Student: The target is Nodulation protein L: MSERARMLAGDPYDANDPELVGLRQAAEARCQALASSSPFDEAARRAILVALFGRGGETVGVHPPFWCDYGVHIELGDRVFFNVNCVVLDVCPVRIGSGTMFGPGVQILTATHPLDAIERRGRESGRPITIGDDVWVGGGAIILPGVTVGARSVVGAGSVVTRDVPDDVVVAGNPCRVIRRLWPGTA

The starting nanobody, numbered sequentially like the target, is: QVQLQESGGGLEQPGGSLRLSCATSGVRFPIILNGWYRQAPGKQRELVATFTWTGTTRYADFVEGRFTISRDNAKNTVYLQMNGLRPEDTAVYYCHAWNFDLWTLEEHDYWGQGTQVTVSS

In silico complex, binder last:
């Protein structure tokens, strides 16, 4: 089993494996190219975005700068938008539904390290993140490993999303809490 | 000052129709959640329908497809089209708006004064 397969499975893996180093170098080069590209050359930017993302680069909007570990492990639905300074650590798959938009400085973090100092020196691991359709993530929010954010939900600015978020809610805070259900119903 | 003003209530025959309107003033930013509630004499206020910022609508089970909530953003007005009216629909109907500022994280609930709907038996 390759180190890439281990990484994507959430198993401990060696980040210095040559395949992984090469993939990160390619992602870094693409992120740098996007940041230095002309905002008036839409075709050049589109080509970079199509190459960067595993899926959805055809319709994604990105205001540079943008950073990710691999890019190819990020799968987007249609018309996803990232405002400036977003970071996606896609050591495990990141799936984002159509129409979802991210405010400035949002961090999507699949990567984690062991708490043990000796174990931390050798291996990394991750847990995948899934974000539904038509989600609005406020600027500066942090989405932690293994979280699912349900469709049509809103994440307040600066929130730290530590647990799954249901569909059709507004959440905020650190740790993030449900502020309102958008179908409140009767108790 | 945010104000919600209902109109369109009145007396109707069973099987008839009414269209309730809720005009909103004093709000500059999109309302994340709009709703209609009703309260019959001696009963608790209950949710009838909601309209969210993504255009999603939901209805209480007792609506049984008879009511439609909609929003006209240009007029800042939310509607409840009520068809197939029944005597048990008799109640005061309240419009509701909930606003949430993603940056300040402040939330506010706004309620109208209510409009009476009466369906003869």
């Amino acid at each position: 089993m390759s180190e890439r397969a281990r990484m994507l499975a959430g198993d401990p893996y060696d980040a210095n494996d040559p395949e992984l180093v090469g993939l990160r170098q390619a992602a870094e080069a693409r992120c740098q190219a996007l940041a230095s590209s002309s905002p008036f050359d839409e075709a050049a930017r589109r080509a970079i975005l199509v190459a960067l993302f595993g899926r959805g680069g055809e319709t994604v909007g990105v205001h540079p700068p943008f950073w990710c570990d691999y890019g190819v492990h990020i799968e987007l639905g249609d018309r996803v938008f990232f405002n400036v300074n977003c970071v996606v650590l896609d050591v495990c798959p990141v799936r984002i539904g159509s129409g979802t938009m991210f405010g400035p400085g949002v961090q999507i973090l699949t990567a984690t390290h062991p708490l043990d100092a000796i174990e931390r020196r050798g291996r990394e691991s991750g847990r995948p993140i899934t974000i539904g359709d038509d989600v609005w993530v406020g600027g500066g929010a942090i989405i932690l490993p293994g979280v699912t954010v349900g469709a049509r939900s809103v994440v307040g600015a600066g929130s730290v999303v530590t647990r799954d978020v249901p569909d059709d809610v507004v959440v905020a805070g650190n740790p993030c809490r449900v502020i309102r259900r958008l179908w409140p119903g009767t108790a | 000052q945010v104000q919600l003003q209902e109109s369109g209530g009145g007396l109707e025959q069973p099987g008839g129709s009414l269209r309730l309107s809720c005009a909103t003033s004093g709000v500059r930013f999109p309302i994340i959640l709009n709703g209609w509630y009703r309260q019959a004499p001696g009963k608790q206020r209950e949710l009838v329908a909601t309209f969210t910022w993504t255009g999603t609508t939901r209805y209480a089970d007792f609506v049984e497809g008879r009511f439609t909530i909609s929003r006209d953003n240009a007029k800042n007005t939310v509607y409840l089209q009520m068809n197939g009216l029944r005597p048990e629909d008799t109640a005061v109907y309240y419009c509701h708006a909930w606003n949430f500022d993603l940056w300040t994280l402040e939330e506010h609930d706004y309620w109208g004064q209510g409009t009476q709907v009466t369906v003869s038996s």

Tutor: Every structure and binding effect here is a computed prediction, not a measurement.

Student: The binder's Leu33 touches target Leu182, its Arg58 forms a salt bridge with target Asp168, and its Trp98 lies against target Val170 and Arg180. What do L33Y, R58N and W98M do to binding?

Tutor: They are predicted to weaken it greatly, leaving no reliable pose. Losing a charge pair and a large ring may contribute, but the mutations can't be separated.

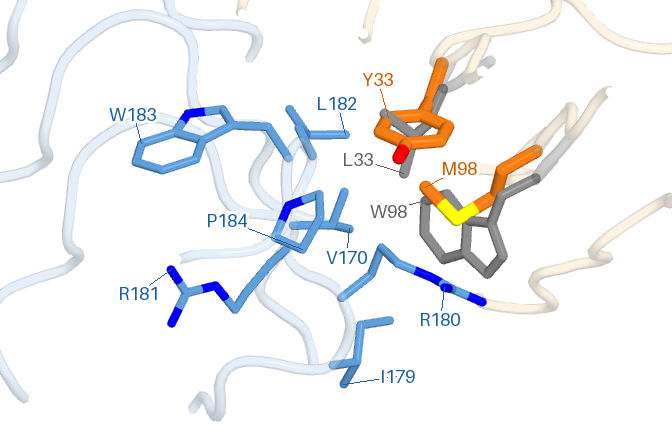
W98M and L33Y near target Val170, Arg180 and Leu182, with old side chains gray, new ones orange and target residues blue. Throughout, dashed lines are the polar contacts of just the one model drawn; some don't hold up in repeat predictions, and the text doesn't count them.

Student: Rate L33M with T54W. Leu33 meets target Leu182, and Thr54, in CDR2, meets target Arg152.

Tutor: Very harmful, most likely. No convincing complex emerges. Tryptophan may be too bulky at 54, though the methionine could also be responsible.

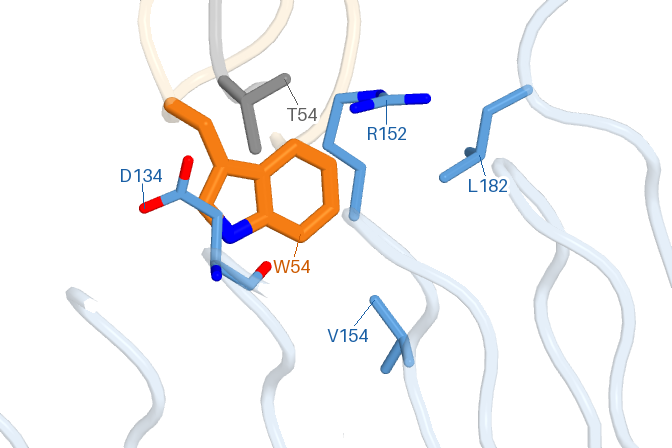
T54W near target Asp134 and Arg152.

Student: Thr50 rests on target Trp183, and Trp98, in CDR3, on target Val170 and Arg180. T50I with W98Y: keep or toss?

Tutor: Keep; predicted binding improves, making this the current lead. Ile50 still meets Trp183, while Tyr98 contacts Arg180 and target Leu182. Isoleucine plausibly offers the tryptophan a greasier surface, and the smaller ring at 98 may fit better.

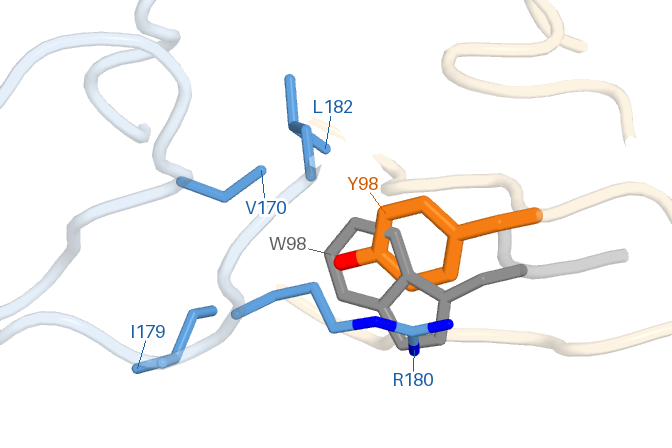
W98Y near target Val170, Arg180 and Leu182.

Student: Phe100 covers target Val154, Gly156, Val170 and Ile179, and Asp109 pairs with target Arg180. Do F100W and D109N compromise binding relative to the current lead?

Tutor: Yes, severely in the prediction, with no dependable pose. Tryptophan may overfill that hydrophobic patch, and asparagine lacks the charge for a salt bridge.

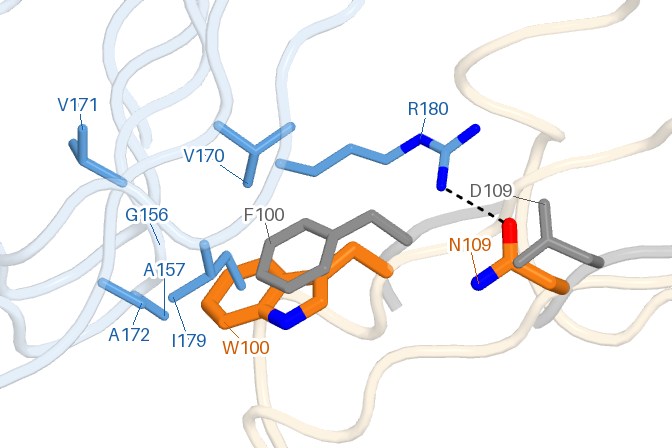
F100W and D109N near target Val170, Ile179 and Arg180.

Student: What do Y59R, Y98F and F100I do? Tyr59 grazes target Trp183, Tyr98 contacts target Arg180 and Leu182, and Phe100 fills the hydrophobic patch.

Tutor: They sharply weaken predicted binding. Arg59 still grazes Trp183, Phe98 keeps only Arg180, and Ile100 just brushes target Val170 and Ile179. A short, branched side chain probably can't span the surface the ring covers.

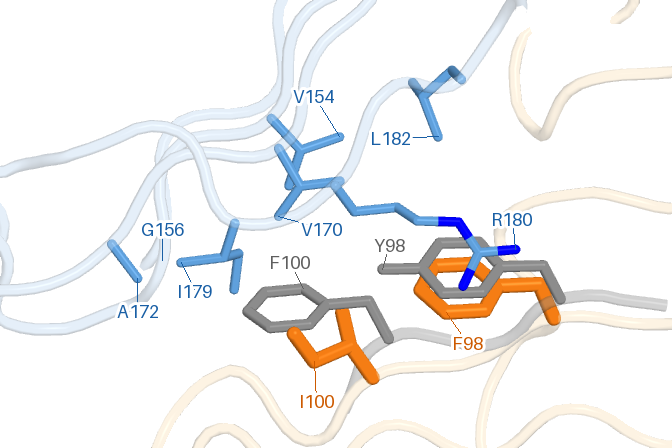
F100I and Y98F near target Val154, Val170, Ile179 and Arg180.

Student: Rate T52Y, W103V and L105H. Thr52 and Trp103 have no lasting contact, and Leu105 sits on target Gly156.

Tutor: Beneficial, most likely, and this becomes the current lead. Tyr52 reaches target Arg152 and Leu182 and hydrogen-bonds to target Asp168. His105 lies over target Gly156 and Ala172, bonding to the backbone of target Ala157, which Val103 only skims. Both new rings combine packing with a hydrogen bond, which could explain the gain.

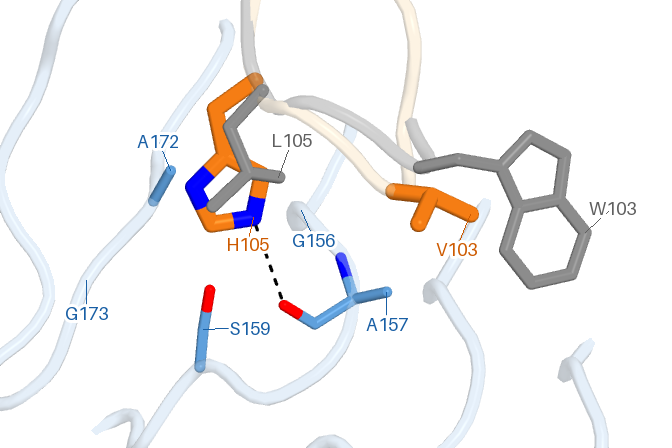
L105H and W103V near target Gly156, Ala157 and Ala172.

Student: Phe29 and His108 make no steady contact, while Tyr98 now touches target Val170, Arg180 and Leu182. F29G, Y98F and H108N: keep or toss?

Tutor: Either; predicted binding is about the same, so the current lead stays. Phe98 keeps all those contacts, and Gly29 and Asn108 gain none. The ring at 98 seems to matter more than its hydroxyl.

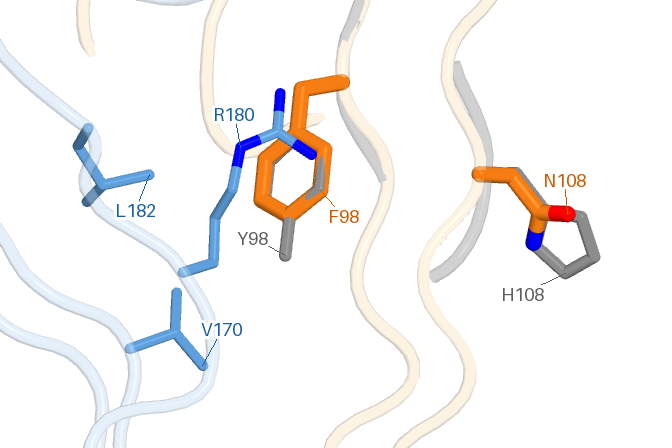
Y98F and H108N near target Val170, Arg180 and Leu182.

Student: Do Y59H, F100Y and E107I compromise binding? Tyr59 skims target Trp183, Phe100 covers its patch, and Glu107 touches target Ile179 and pairs with target Arg180.

Tutor: Yes, the predicted loss is large. His59 still skims Trp183, but Tyr100 retains only target Gly156. Ile107 lies against target Val170, Ile179 and Arg180, without the salt bridge. The added hydroxyl at 100 may be unwelcome on that nonpolar surface.

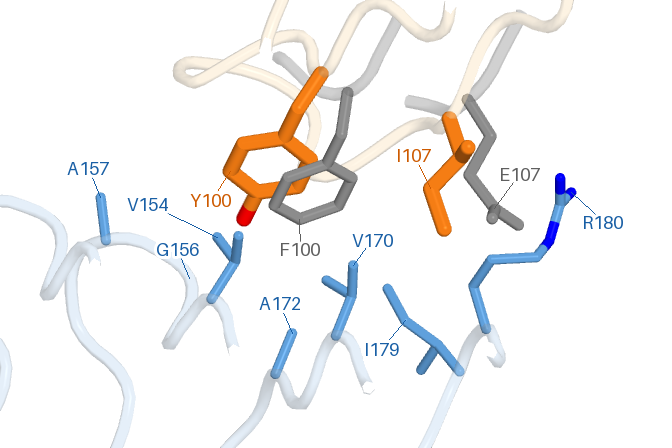
F100Y and E107I near target Gly156, Val170, Ile179 and Arg180.

Student: Thr54 now touches target Asp134, Val103 skims target Ala157, and His105 bonds to that alanine's backbone. What do T54S, V103D and H105F do?

Tutor: Nothing notable; predicted binding holds steady and the current lead stands. Ser54 and Asp103 keep their predecessors' contacts. Phe105 loses the hydrogen bond but rests on target Gly156, Ala157 and Ala172, so packing may compensate.

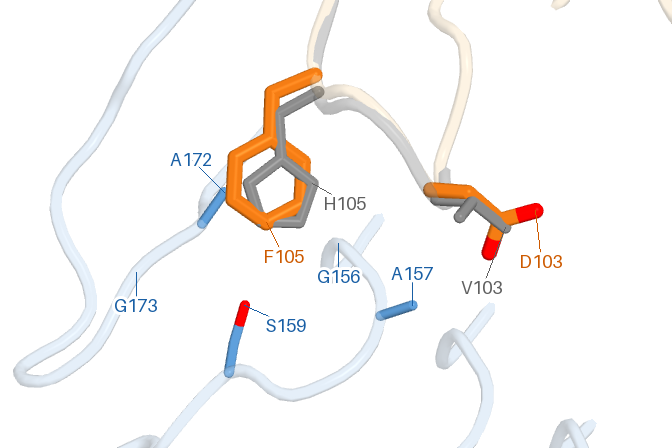
H105F and V103D near target Gly156, Ala157 and Ala172.

Student: Rate Y52N, Y98Q and E107Q. Tyr52 bonds to target Asp168, Tyr98 lies against target Val170, Arg180 and Leu182, and Glu107 pairs with Arg180.

Tutor: Very harmful, most likely, with no trustworthy pose. Amides can hydrogen-bond, but presumably can't replace two aromatic surfaces and a charge at once.

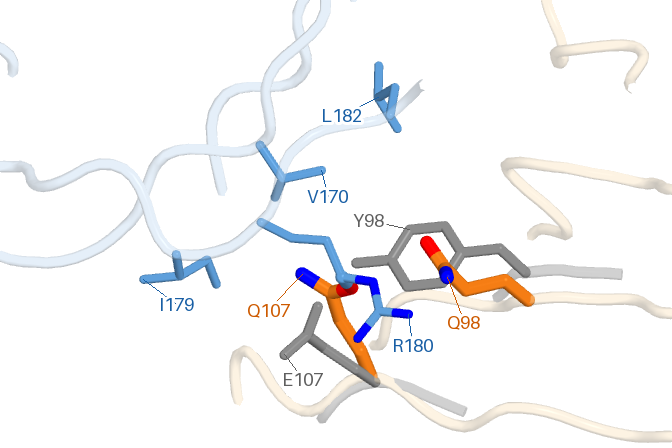
Y98Q and E107Q near target Ile179, Arg180 and Leu182.

Student: Thr54 contacts target Asp134, Thr56 brushes Asp134 and target Arg152, and His108 has no stable partner. T54S, T56V and H108D: keep or toss?

Tutor: Keep; binding is predicted to improve, and this is the new current lead. Ser54, Val56 and Asp108 show the same contacts as before, so those don't explain the gain.

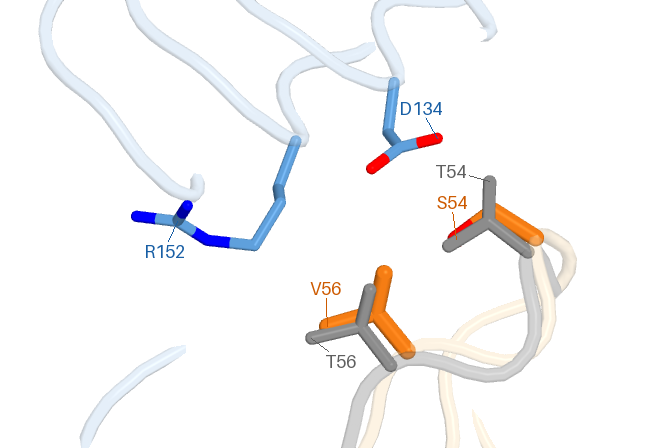
T56V and T54S near target Asp134 and Arg152.

Student: Leu33, in CDR1, touches target Leu182, and His96 grazes target Arg180. Do L33P and H96D compromise binding?

Tutor: Yes, heavily, by prediction, and no reliable pose remains. Proline may distort the backbone, or aspartate may disturb the base of CDR3. Every mutant so far that replaces Leu33 fares badly, though always alongside other mutations.

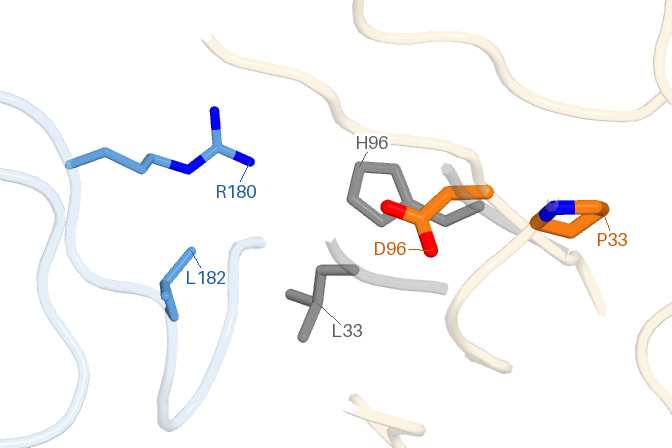
H96D and L33P, laid onto the earlier design's pose, near target Arg180 and Leu182.

Student: Glu107 and Asp109 both form salt bridges with target Arg180. What do E107N and D109G do?

Tutor: They greatly weaken predicted binding. Asn107 only brushes target Ile179, and Gly109 has no steady contact. New framework contacts with the target's C-terminal tail don't make up for it, probably because Arg180 loses both acidic partners.

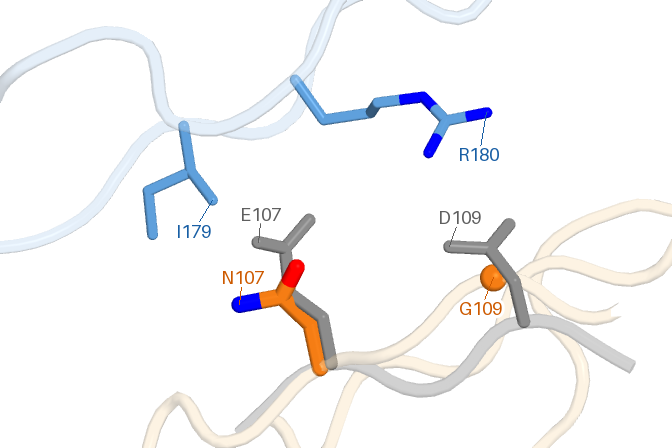
E107N and D109G near target Ile179 and Arg180.

Student: Rate Y98F with E107G. Tyr98 meets target Arg180 and Leu182, while Glu107 meets target Ile179 and pairs with Arg180.

Tutor: Neutral, most likely, so the current lead is unchanged. Phe98 preserves both contacts, while Gly107 makes none. Glu107 therefore looks dispensable while Asp109 remains, which also points toward F100Y as the problem in the earlier mutant carrying E107I.

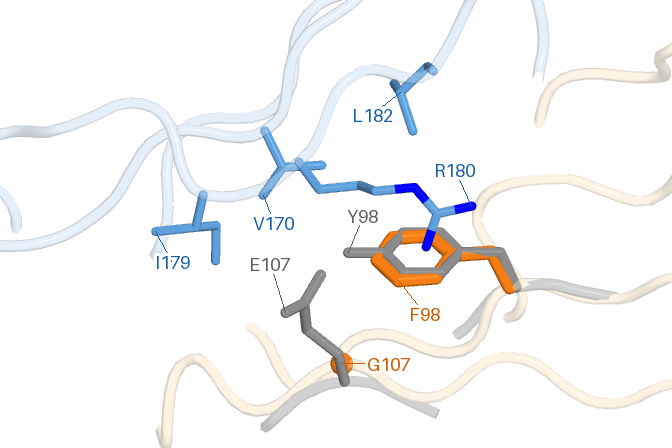
Y98F and E107G near target Ile179, Arg180 and Leu182.

Student: Trp53 lies against target Trp136, Arg152 and Val154, Tyr98 against target Arg180 and Leu182, and Phe100 on its patch. W53Q, Y98E and F100W: keep or toss?

Tutor: Toss; predicted binding is far worse, with no credible pose. Two rings give way to polar side chains and a third grows, so lost packing and crowding are both plausible.

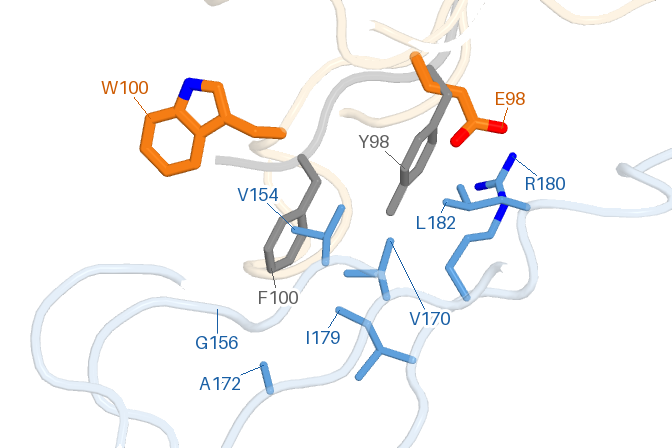
F100W and Y98E, laid onto the earlier design's pose, near target Val154, Val170, Ile179 and Arg180.

Student: Do I50T, Y98W and H105F compromise binding? Ile50 touches target Trp183, Tyr98 touches target Arg180 and Leu182, and His105 bonds to target Ala157's backbone.

Tutor: Yes, predicted binding is weaker. Thr50 keeps Trp183, Trp98 adds target Val170, and Phe105 trades the hydrogen bond for packing. Since Phe105 is tolerated in an earlier mutant, restoring the starting residues at 50 and 98 is the likelier cause.

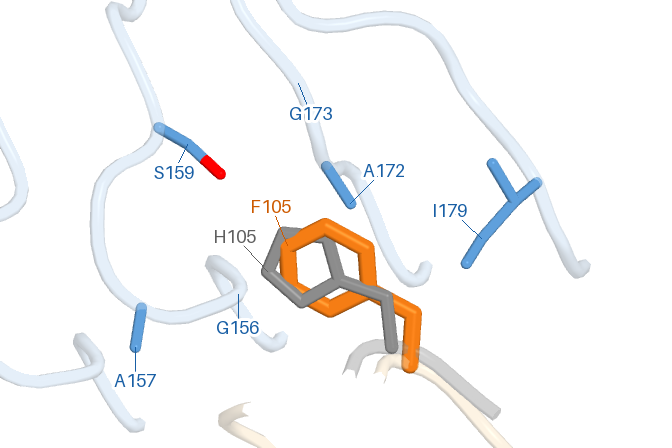
H105F near target Gly156, Ala157 and Ala172.

Student: Ile32 contacts target Trp136 and Val154. Tyr52 bonds to target Asp168, and both it and Tyr98 touch target Leu182. What do I32L, Y52W and Y98V do?

Tutor: They markedly weaken predicted binding. Leu32 swaps Trp136 for Leu182, Trp52 keeps only target Arg152, and Val98 only target Arg180. The lost hydrogen bond and the missing ring at 98 may both count.

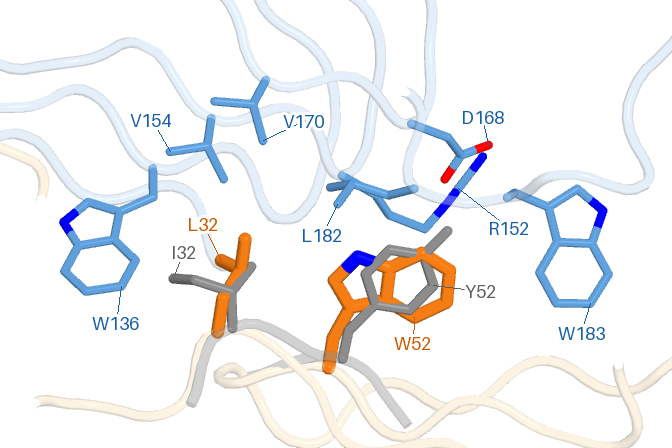
Y52W and I32L near target Trp136, Arg152, Asp168 and Leu182.

Student: Rate S54P, R58Y and L102Q. Ser54 touches target Asp134, and Arg58 pairs with target Asp168. Leu102 rests on target Trp136 and Val154, its backbone bonded to that of target Ala157.

Tutor: Very harmful, most likely. Pro54 just grazes Asp134, and Tyr58 stays on target Trp183 without the salt bridge. Gln102 adds a bond to Ala157 but leaves Val154, and Tyr52 stops bonding to Asp168. Losing both links to Asp168, plus hydrophobic cover, probably outweighs the new bond.

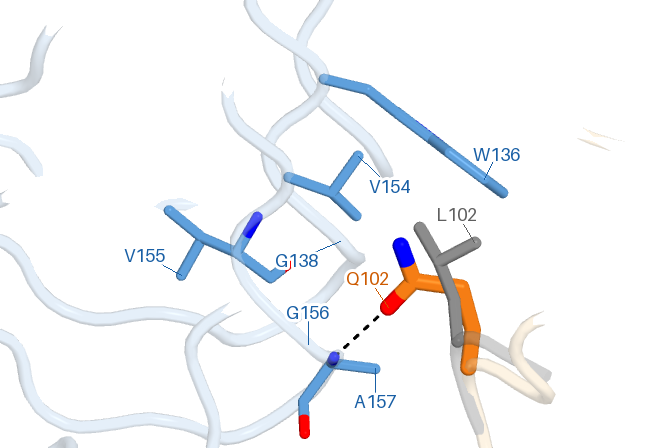
L102Q near target Trp136, Val154 and Ala157.

Student: Which design is best overall?

Tutor: The one carrying T50I, T52Y, T54S, T56V, W98Y, W103V, L105H and H108D, predicted to bind far better than the start, with a confident interface: QVQLQESGGGLEQPGGSLRLSCATSGVRFPIILNGWYRQAPGKQRELVAIFYWSGVTRYADFVEGRFTISRDNAKNTVYLQMNGLRPEDTAVYYCHAYNFDLVTHEEDDYWGQGTQVTVSS

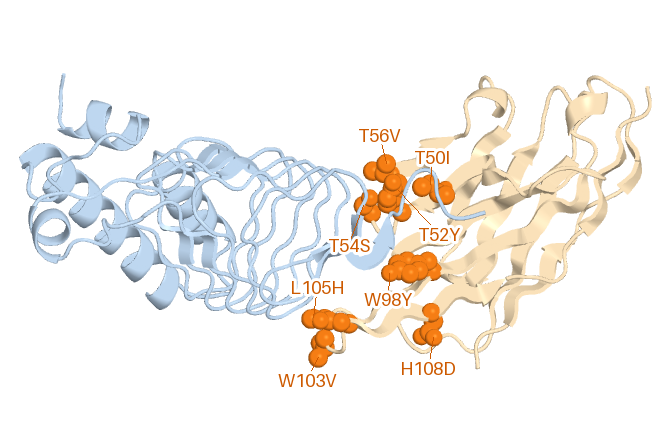
The whole final complex, with the target pale blue, the binder pale orange and side chains that differ from the start as orange spheres.

Student: What does this target want from a binder?

Tutor: The mutations come in groups, so single-position lessons are inferences. The predictions favor hydrophobic cover: binder Phe100 on target Val154, Val170 and Ile179; binder Ile32, Trp53 and Leu102 around target Trp136; and binder Leu33 on target Leu182 and Ile50 on target Trp183. Binder position 98 suits tyrosine or phenylalanine, and 105 histidine or phenylalanine.

They also favor polar anchors: binder Tyr52 and Arg58 for target Asp168, and an acid, apparently Asp109 above all, for target Arg180. Binder positions 29, 103 and 108 look permissive.

They argue against resizing Phe100 or adding a hydroxyl to it, small or nonaromatic polar residues at 98, bulk or proline at 54, and leaving target Asp168 or Arg180 without a charged partner.